Biochemist: This site mixes greasy helical side chains with lysine- and arginine-rich loops, so a binder faces both nonpolar surface and charge. The target is the TRUD domain of Legionella pneumophila tRNA pseudouridine synthase D: GVPNYFGEQRFGRDGGNLIKAEEILVQGRKVKDRFLKGMYFSAARSWLYNLILSRRVKESSWNLPLLGDVIQLVGSNSIFVNDKSLDEQLLQRIGEKDVSPASPLPGRSKNLVKGTALQIINEVYAEWSAWLDGLEKNGLEEAWRANILY

The starting binder is a nanobody: EVQLVESGGGLVQPGGSLTLSCAASGFTFSRAVMAWYRQAPGKKRELVAGILEGGFPMYMDSVKGRFTISRDNAKNSVYLQMNSLRAEDTAVYYCAAIYLSDDIDGDETYYWGQGTLVTVSS

This is the structural model for those sequences.
């Protein structure tokens, strides 16, 4: 499998999508069209997901079940939280393409992720607090995307 | 003058495929959000799919997994690949360009094509 990035060339910091997303989330641009606004919010959430996944790739942990990771069942929206370090059964299930660690599409948190996995996420979020505040104010809820593209 | 010209419509059997194209001129294509709308007889025009300036797509639930929107900024064109077509997809399909104002307080502006007919029938 490979890291399950959104297409990076579409979302660079100088890309028009992310500039307009910031204007809406942080600078108060009013967009009346709900679907247009939602597209910009989806771009912003995809960017933050890519930053989190990139941190996991740098640490060689994107495909390993860290303590506190949210784990997603392949082909499903079903998730659970990993509460064990070095879980050999979970590693085997990843190798069998049954489950994957997941990273957040940001929004209002349900406080699922814990431990080491949460620490990595919070390091990224610390640099993007205004975007996170904007997403929450606009009613977006945290969702999960599998780290591994099988 | 802004022009959006759709093509690729036609008659197709259920389960079939079509590719719609929209050729744009008269504006800076790369600065516009592009979208496909459709209008079935007796119904209101509805959004099908949109794609941001940078290429991020979004789909309505009724078409997700069957339709793919894409854009080619070098050719000033947007496309809709329609697979697994159903009778309920029968409609006139419209290309739209959406401009956000340079003024942060300004309203968005819409430009519309004249439409292309897609008929899905046995």
């Amino acid at each position: 499998g490979v890291p399950n990035y959104f297409g990076e060339q579409r979302f660079g910091r100088d890309g028009g999508n992310l500039i307009k997303a910031e204007e809406i989330l942080v600078q108060g641009r009013k967009v009346k069209d709900r679907f247009l606004k939602g597209m910009y919010f989806s771009a912003a959430r995809s960017w933050l997901y890519n930053l989190i996944l990139s941190r996991r790739v740098k640490e060689s942990s994107w495909n390993l079940p860290l303590l506190g990771d949210v784990i997603q069942l392949v082909g499903s929206n079903s998730i659970f939280v990993n509460d064990k370090s070095l879980d050999e059964q979970l590693l085997q299930r990843i190798g069998e393409k049954d489950v994957s660690p997941a990273s957040p599409l940001p929004g209002r948190s349900k406080n699922l992720v814990k431990g080491t996995a949460l620490q990595i996420i919070n390091e990224v979020y610390a640099e993007w607090s205004a975007w996170l505040d904007g997403l929450e104010k606009n009613g977006l809820e945290e969702a999960w995307r599998a780290n591994i593209l099988y | 003058e802004v022009q959006l010209v759709e093509s690729g419509g036609g008659l197709v059997q259920p389960g079939g495929s079509l590719t719609l194209s929209c050729a744009a001129s008269g504006f800076t294509f790369s600065r516009a959000v592009m979208a496909w709308y459709r209008q079935a007889p007796g119904k209101k025009r509805e959004l099908v799919a949109g794609i941001l300036e940078g290429g991020f797509p979004m789909y309505m639930d009724s078409v997700k997994g069957r339709f793919t929107i894409s854009r080619d900024n070098a050719k000033n064109s947007v496309y809709l690949q329609m697979n697994s077509l159903r009778a309920e997809d029968t409609a006139v399909y419209y290309c739209a360009a959406i401009y956000l104002s340079d003024d942060i307080d300004g309203d968005e502006t819409y430009y519309w094509g004249q439409g292309t007919l897609v008929t899905v029938s046995s």

Structural biologist: Structures and outcomes here all come from prediction, with no assay behind them. Numbering runs sequentially along each chain, not by an antibody scheme. Each design is compared with the parent sequence, the best so far.

Biochemist: What does L100V+G106E do in CDR3?

Structural biologist: Binder L100 rests against target K20, L36 and Y40, while G106 grazes K30. The pair is predicted to stabilize the complex and is carried forward. V100 contacts target K20 and R29, with a backbone hydrogen bond to K20, and the E106 backbone bonds to R29. These bonds may anchor the loop, but neither substitution can be credited alone.

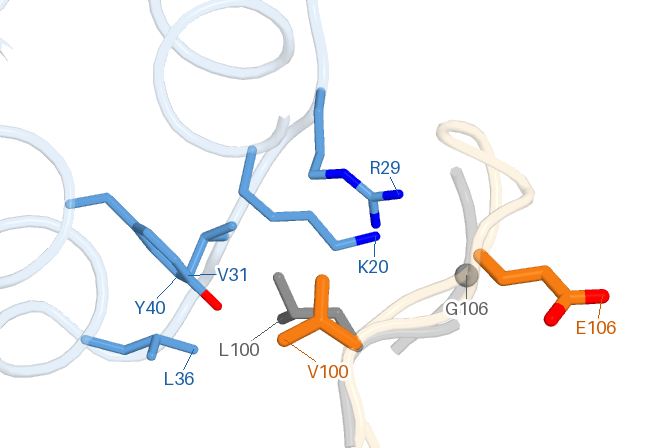
L100V+G106E with target K20, R29, L36 and Y40, showing old side chains in gray, new ones in orange and target residues in blue. These views use one predicted model apiece and draw its polar contacts as dashes; only those that persist from model to model count as bonds in the text.

Biochemist: And M58R, in CDR2?

Structural biologist: M58 lies on target G38 and M39. Arginine is predicted to destabilize the complex. It reaches target F35 and M39 and hydrogen-bonds to S42, but binder M60 loses F35. A charge probably suits this nonpolar patch poorly.

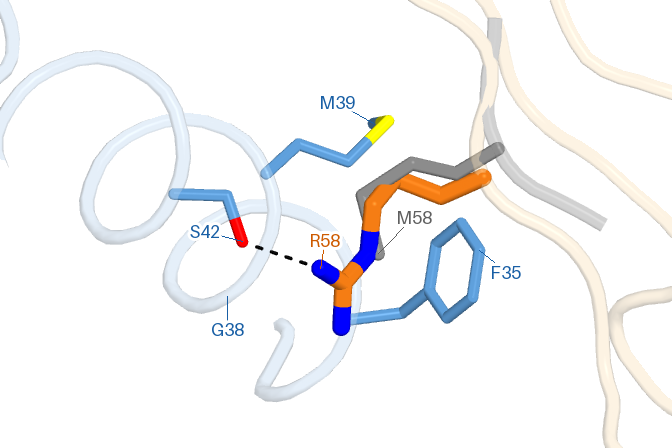
M58R with target F35, G38, M39 and S42.

Biochemist: What about a larger ring, F56W?

Structural biologist: F56, in CDR2, touches target R10 and S42. Predicted stability is essentially unchanged, so phenylalanine stays. Tryptophan adds target Q9, but binder L52 and M60 lose contacts, perhaps cancelling the gain.

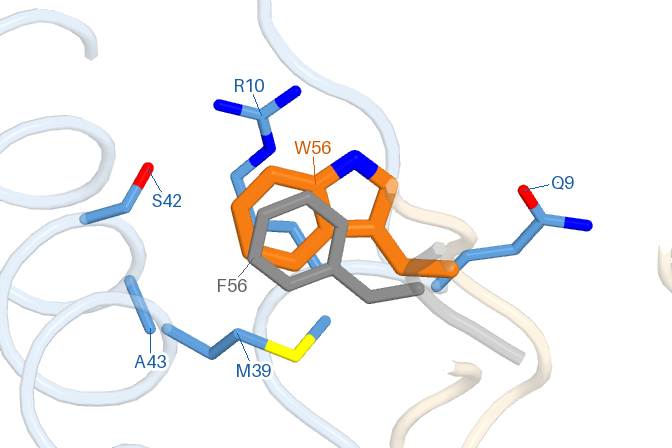
F56W with target Q9, R10 and S42.

Biochemist: How does E108I fare?

Structural biologist: E108, in CDR3, contacts target V31 and L36 and hydrogen-bonds to the backbone of K32 and D33. This substitution is predicted to destabilize the complex. Isoleucine keeps only V31, and its inability to form those side-chain hydrogen bonds is the likely cost.

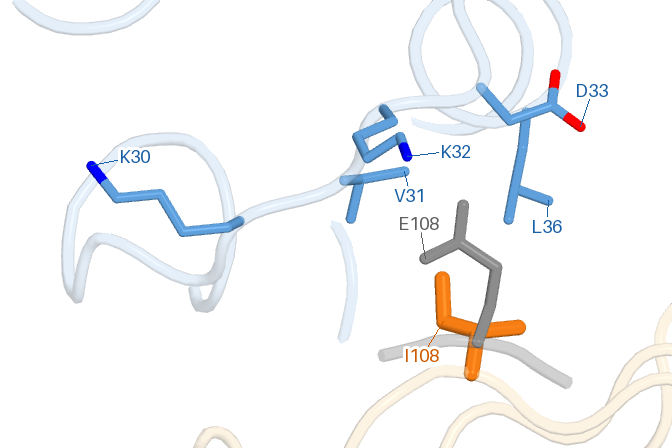
E108I with target V31, K32, D33 and L36.

Biochemist: What happens with G50L?

Structural biologist: G50, in CDR2, hardly reaches target M39. Leucine is predicted to stabilize the complex and joins the parent sequence. It nestles against target F35, L36 and M39, plausibly covering nonpolar surface that glycine leaves open.

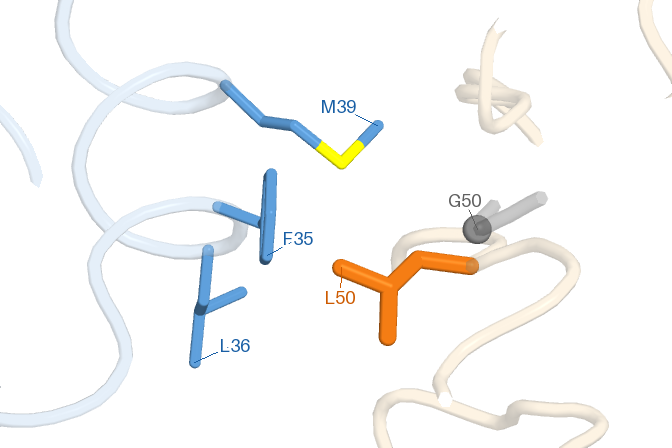
G50L with target F35, L36 and M39.

Biochemist: And A32F, in CDR1?

Structural biologist: Binder A32 has no consistent contact with the target. The change is predicted to leave the complex about as stable, and alanine stays. The ring finds no lasting partner either, which probably explains why.

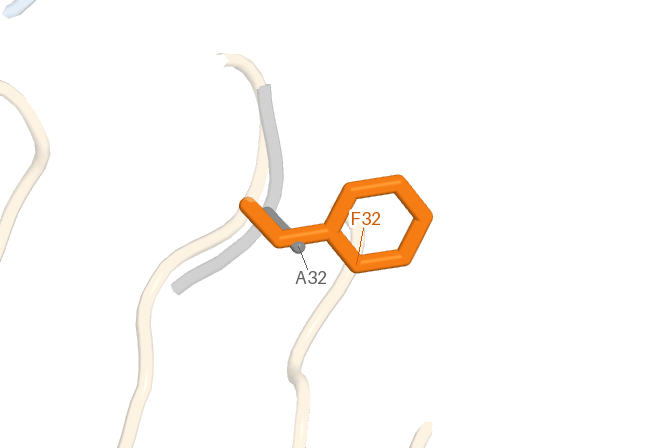
A32F, with no target residue near enough to draw.

Biochemist: What does removing a charge with D105N do?

Structural biologist: D105, in CDR3, also lacks a steady partner. Asparagine is predicted to stabilize the complex and is kept. It makes no steady contact itself, although the binder's E53 backbone regains a hydrogen bond to target N17. The contacts do not really explain this result.

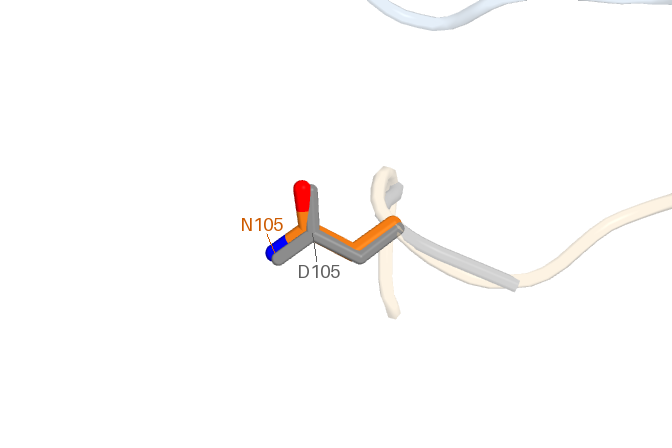
D105N, with no target residue near enough to draw.

Biochemist: How about L50R+F56W?

Structural biologist: L50 sits on target F35 and M39, and F56 now on R10, M39 and S42. Together, the substitutions are predicted to destabilize the complex severely. R50 trades its partners for target L36 and a salt bridge to D33, while W56 adds Q9 and A43. Since F56W alone is neutral in an earlier parent sequence, suspicion falls on the charge replacing leucine.

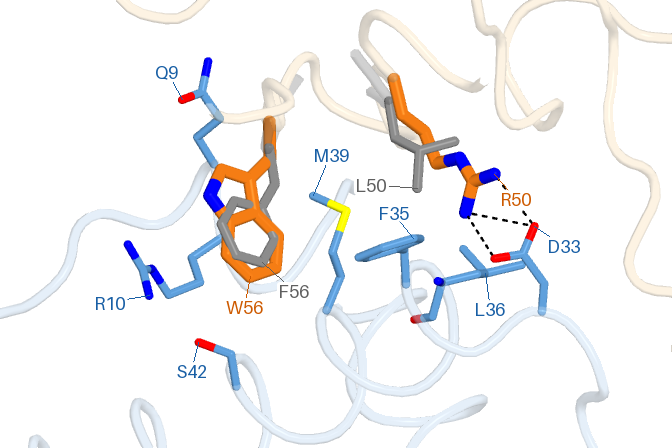
L50R+F56W with target Q9, R10, D33, F35, L36 and M39.

Biochemist: And F56L?

Structural biologist: Replacing the ring that lies against target R10, M39 and S42 is predicted to destabilize the complex. Leucine retains R10 and M39 but misses S42. Both aromatic residues reach that serine, suggesting that this position needs their breadth.

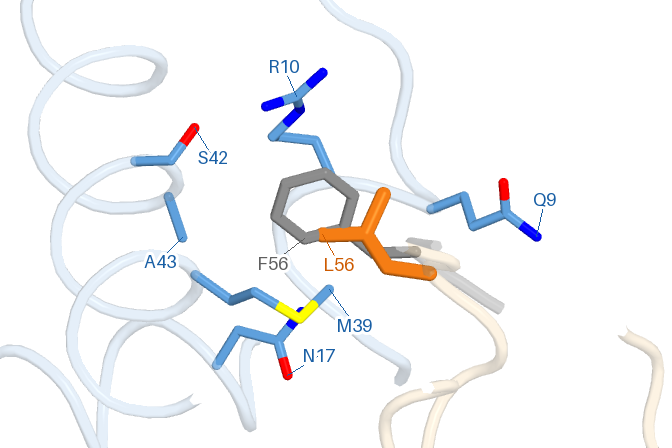
F56L with target R10, M39 and S42.

Biochemist: What does I104D do in CDR3?

Structural biologist: I104 leans on target E23, Q27 and R29. Aspartate is predicted to destabilize the complex greatly. It loses all three and only brushes target K30, although binder D102 gains a salt bridge to R29. Isoleucine probably fits against the carbon stretches of those polar side chains, where a short acid would pack poorly and could be repelled by E23.

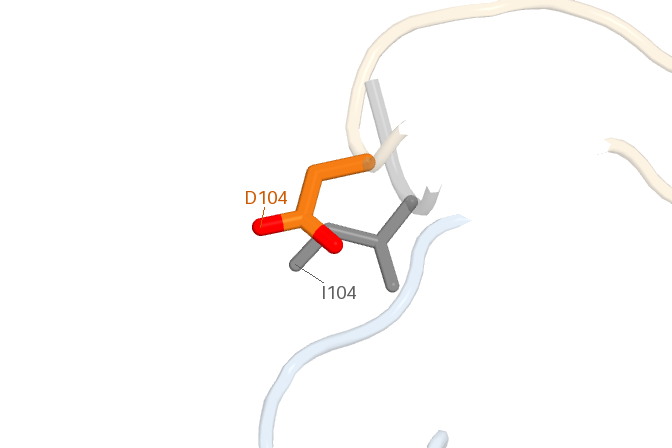
I104D, with the old binder laid onto the new pose and no target residue near enough to draw.

Biochemist: What about D102F+E106D?

Structural biologist: Both CDR3 residues only skim target R29 in this parent sequence. The design is predicted to destabilize the complex sharply. F102 still skims R29, D106 grazes target K30, and binder L52 and E53 lose N17. Such faint local contacts explain little, and the two effects cannot be separated.

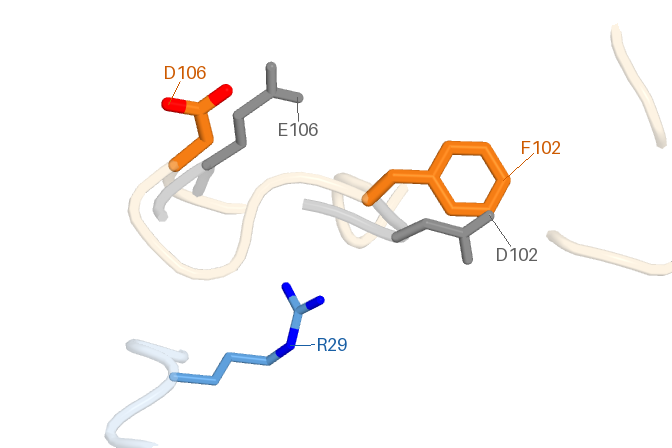
D102F+E106D with target R29.

Biochemist: And F56L+I104P?

Structural biologist: F56 contacts target R10, M39 and S42, and I104 contacts E23, Q27 and R29. A large destabilization of the complex is predicted. L56 again misses S42, and P104 keeps only R29. The drop exceeds that of F56L alone, so proline probably adds harm, through lost packing or a constrained backbone.

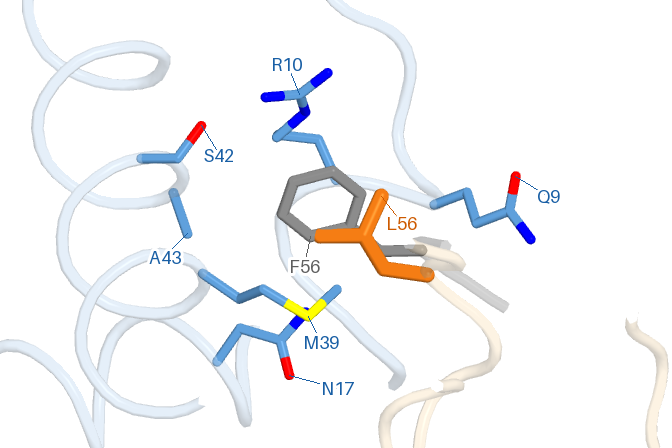
F56L with target R10, M39 and S42.

Biochemist: How does E53Q fare in CDR2?

Structural biologist: E53 hydrogen-bonds through its backbone to target N17. Glutamine is predicted to destabilize the complex. It bonds to target Y40 instead. Losing the N17 bond may matter, as may losing a negative charge near a basic surface.

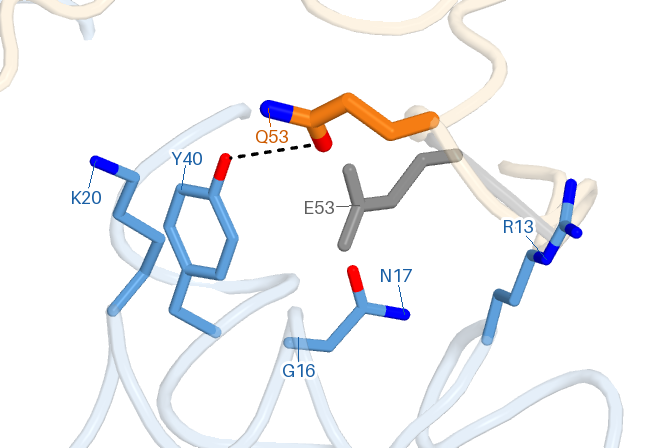
E53Q with target N17, K20 and Y40.

Biochemist: What happens with V100A?

Structural biologist: V100 rests on target K20. Trimming it is predicted to destabilize the complex. Alanine scarcely reaches K20 or R29, so it seems too small to maintain the packing.

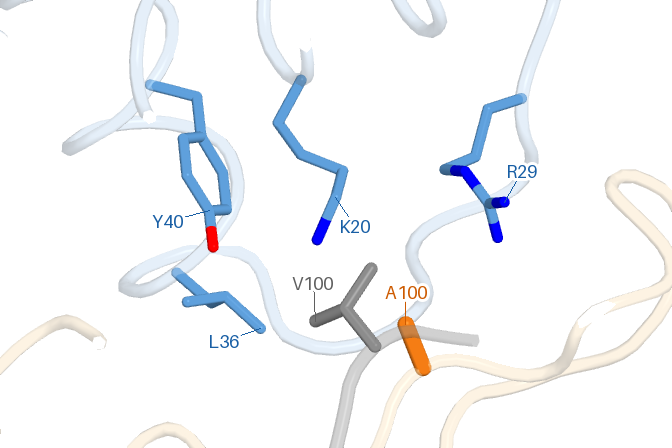
V100A with target K20 and R29.

Biochemist: And L50G?

Structural biologist: L50 covers target F35 and M39. Going back to glycine is predicted to destabilize the complex. Only glancing contact with both remains, which supports the idea that leucine fills useful space.

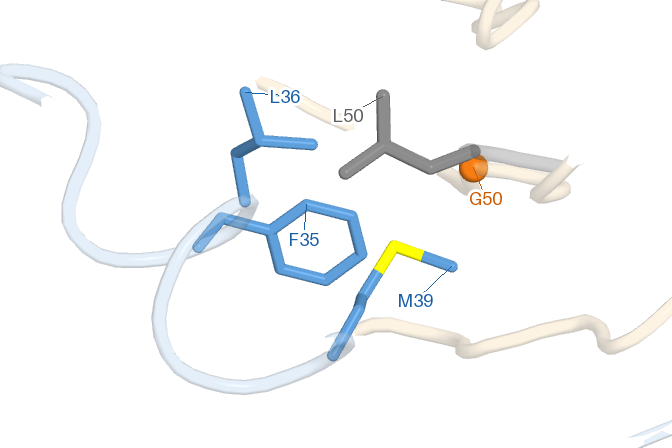
L50G with target F35, L36 and M39.

Biochemist: What about L50V?

Structural biologist: Exchanging that same leucine, on target F35 and M39, for valine is predicted to destabilize the complex strongly. V50 keeps M39, but neither it nor binder M60 holds F35. Size alone cannot explain this, because glycine costs less. Valine's branching next to the backbone may disturb the local fit.

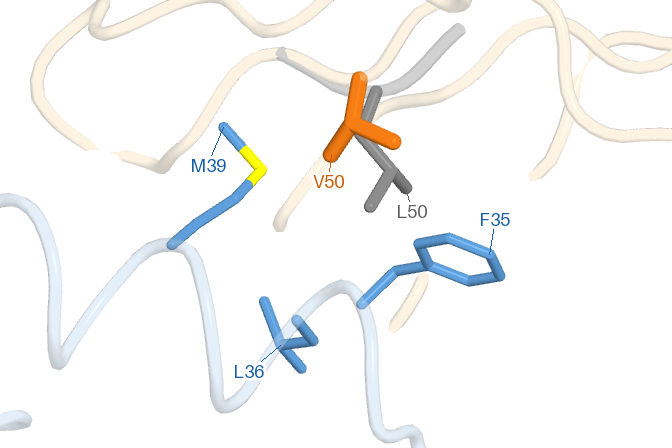
L50V with target F35, L36 and M39.

Biochemist: What does G54N do?

Structural biologist: G54, in CDR2, lies just within reach of target Q9 and G12. Asparagine is predicted to destabilize the complex by a wide margin. It touches G12 and hydrogen-bonds to target N17 and the Q9 backbone, but binder L52 and E53 lose N17, and F56 loses S42. The added side chain probably displaces its neighbours, or the turn may need glycine's flexibility.

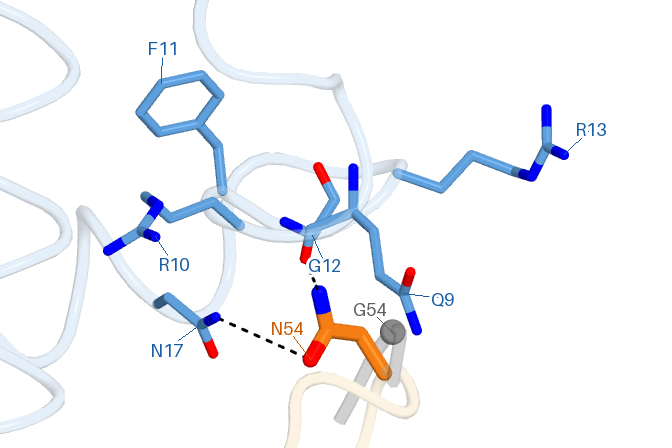
G54N with target Q9, G12 and N17.

Biochemist: Which design comes out best overall?

Structural biologist: The one carrying G50L+L100V+D105N+G106E. Its complex is predicted to be far more stable than the starting one, and the interface is modelled with confidence. Its sequence is: EVQLVESGGGLVQPGGSLTLSCAASGFTFSRAVMAWYRQAPGKKRELVALILEGGFPMYMDSVKGRFTISRDNAKNSVYLQMNSLRAEDTAVYYCAAIYVSDDINEDETYYWGQGTLVTVSS

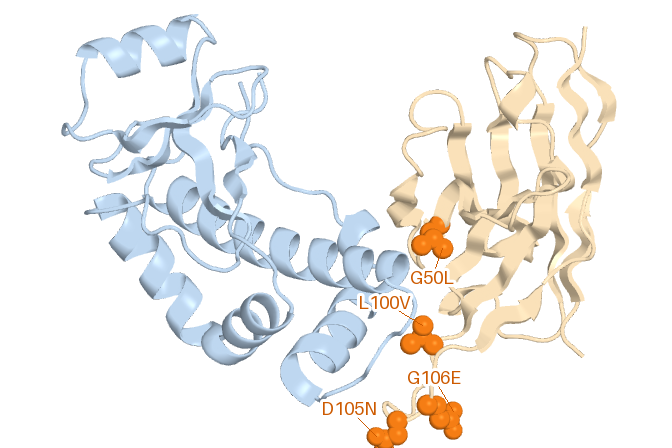
The whole final complex, with the target pale blue, the binder pale orange and side chains that differ from the start as orange spheres.

Biochemist: So what does this target want from a binder?

Structural biologist: The predictions favor nonpolar cover over target F35 and M39, from binder L50 and M58, with framework L47 and M60 also meeting F35. Nearby, they favor an aromatic ring at binder position 56, glutamate at 53 and glycine at 54, in a loop that lies against target N17.

In CDR3, they favor valine at 100 against target K20, isoleucine at 104 against E23, Q27 and R29, and glutamate at 108 to bond with the backbone of K32 and D33. Asparagine is preferred to aspartate at 105, for no clear structural reason.

They argue against arginine at binder positions 50 or 58, glycine or valine at 50, leucine at 56, alanine at 100, and aspartate or probably proline at 104. In these models, a new hydrogen bond or salt bridge often fails to pay for the packing lost alongside it.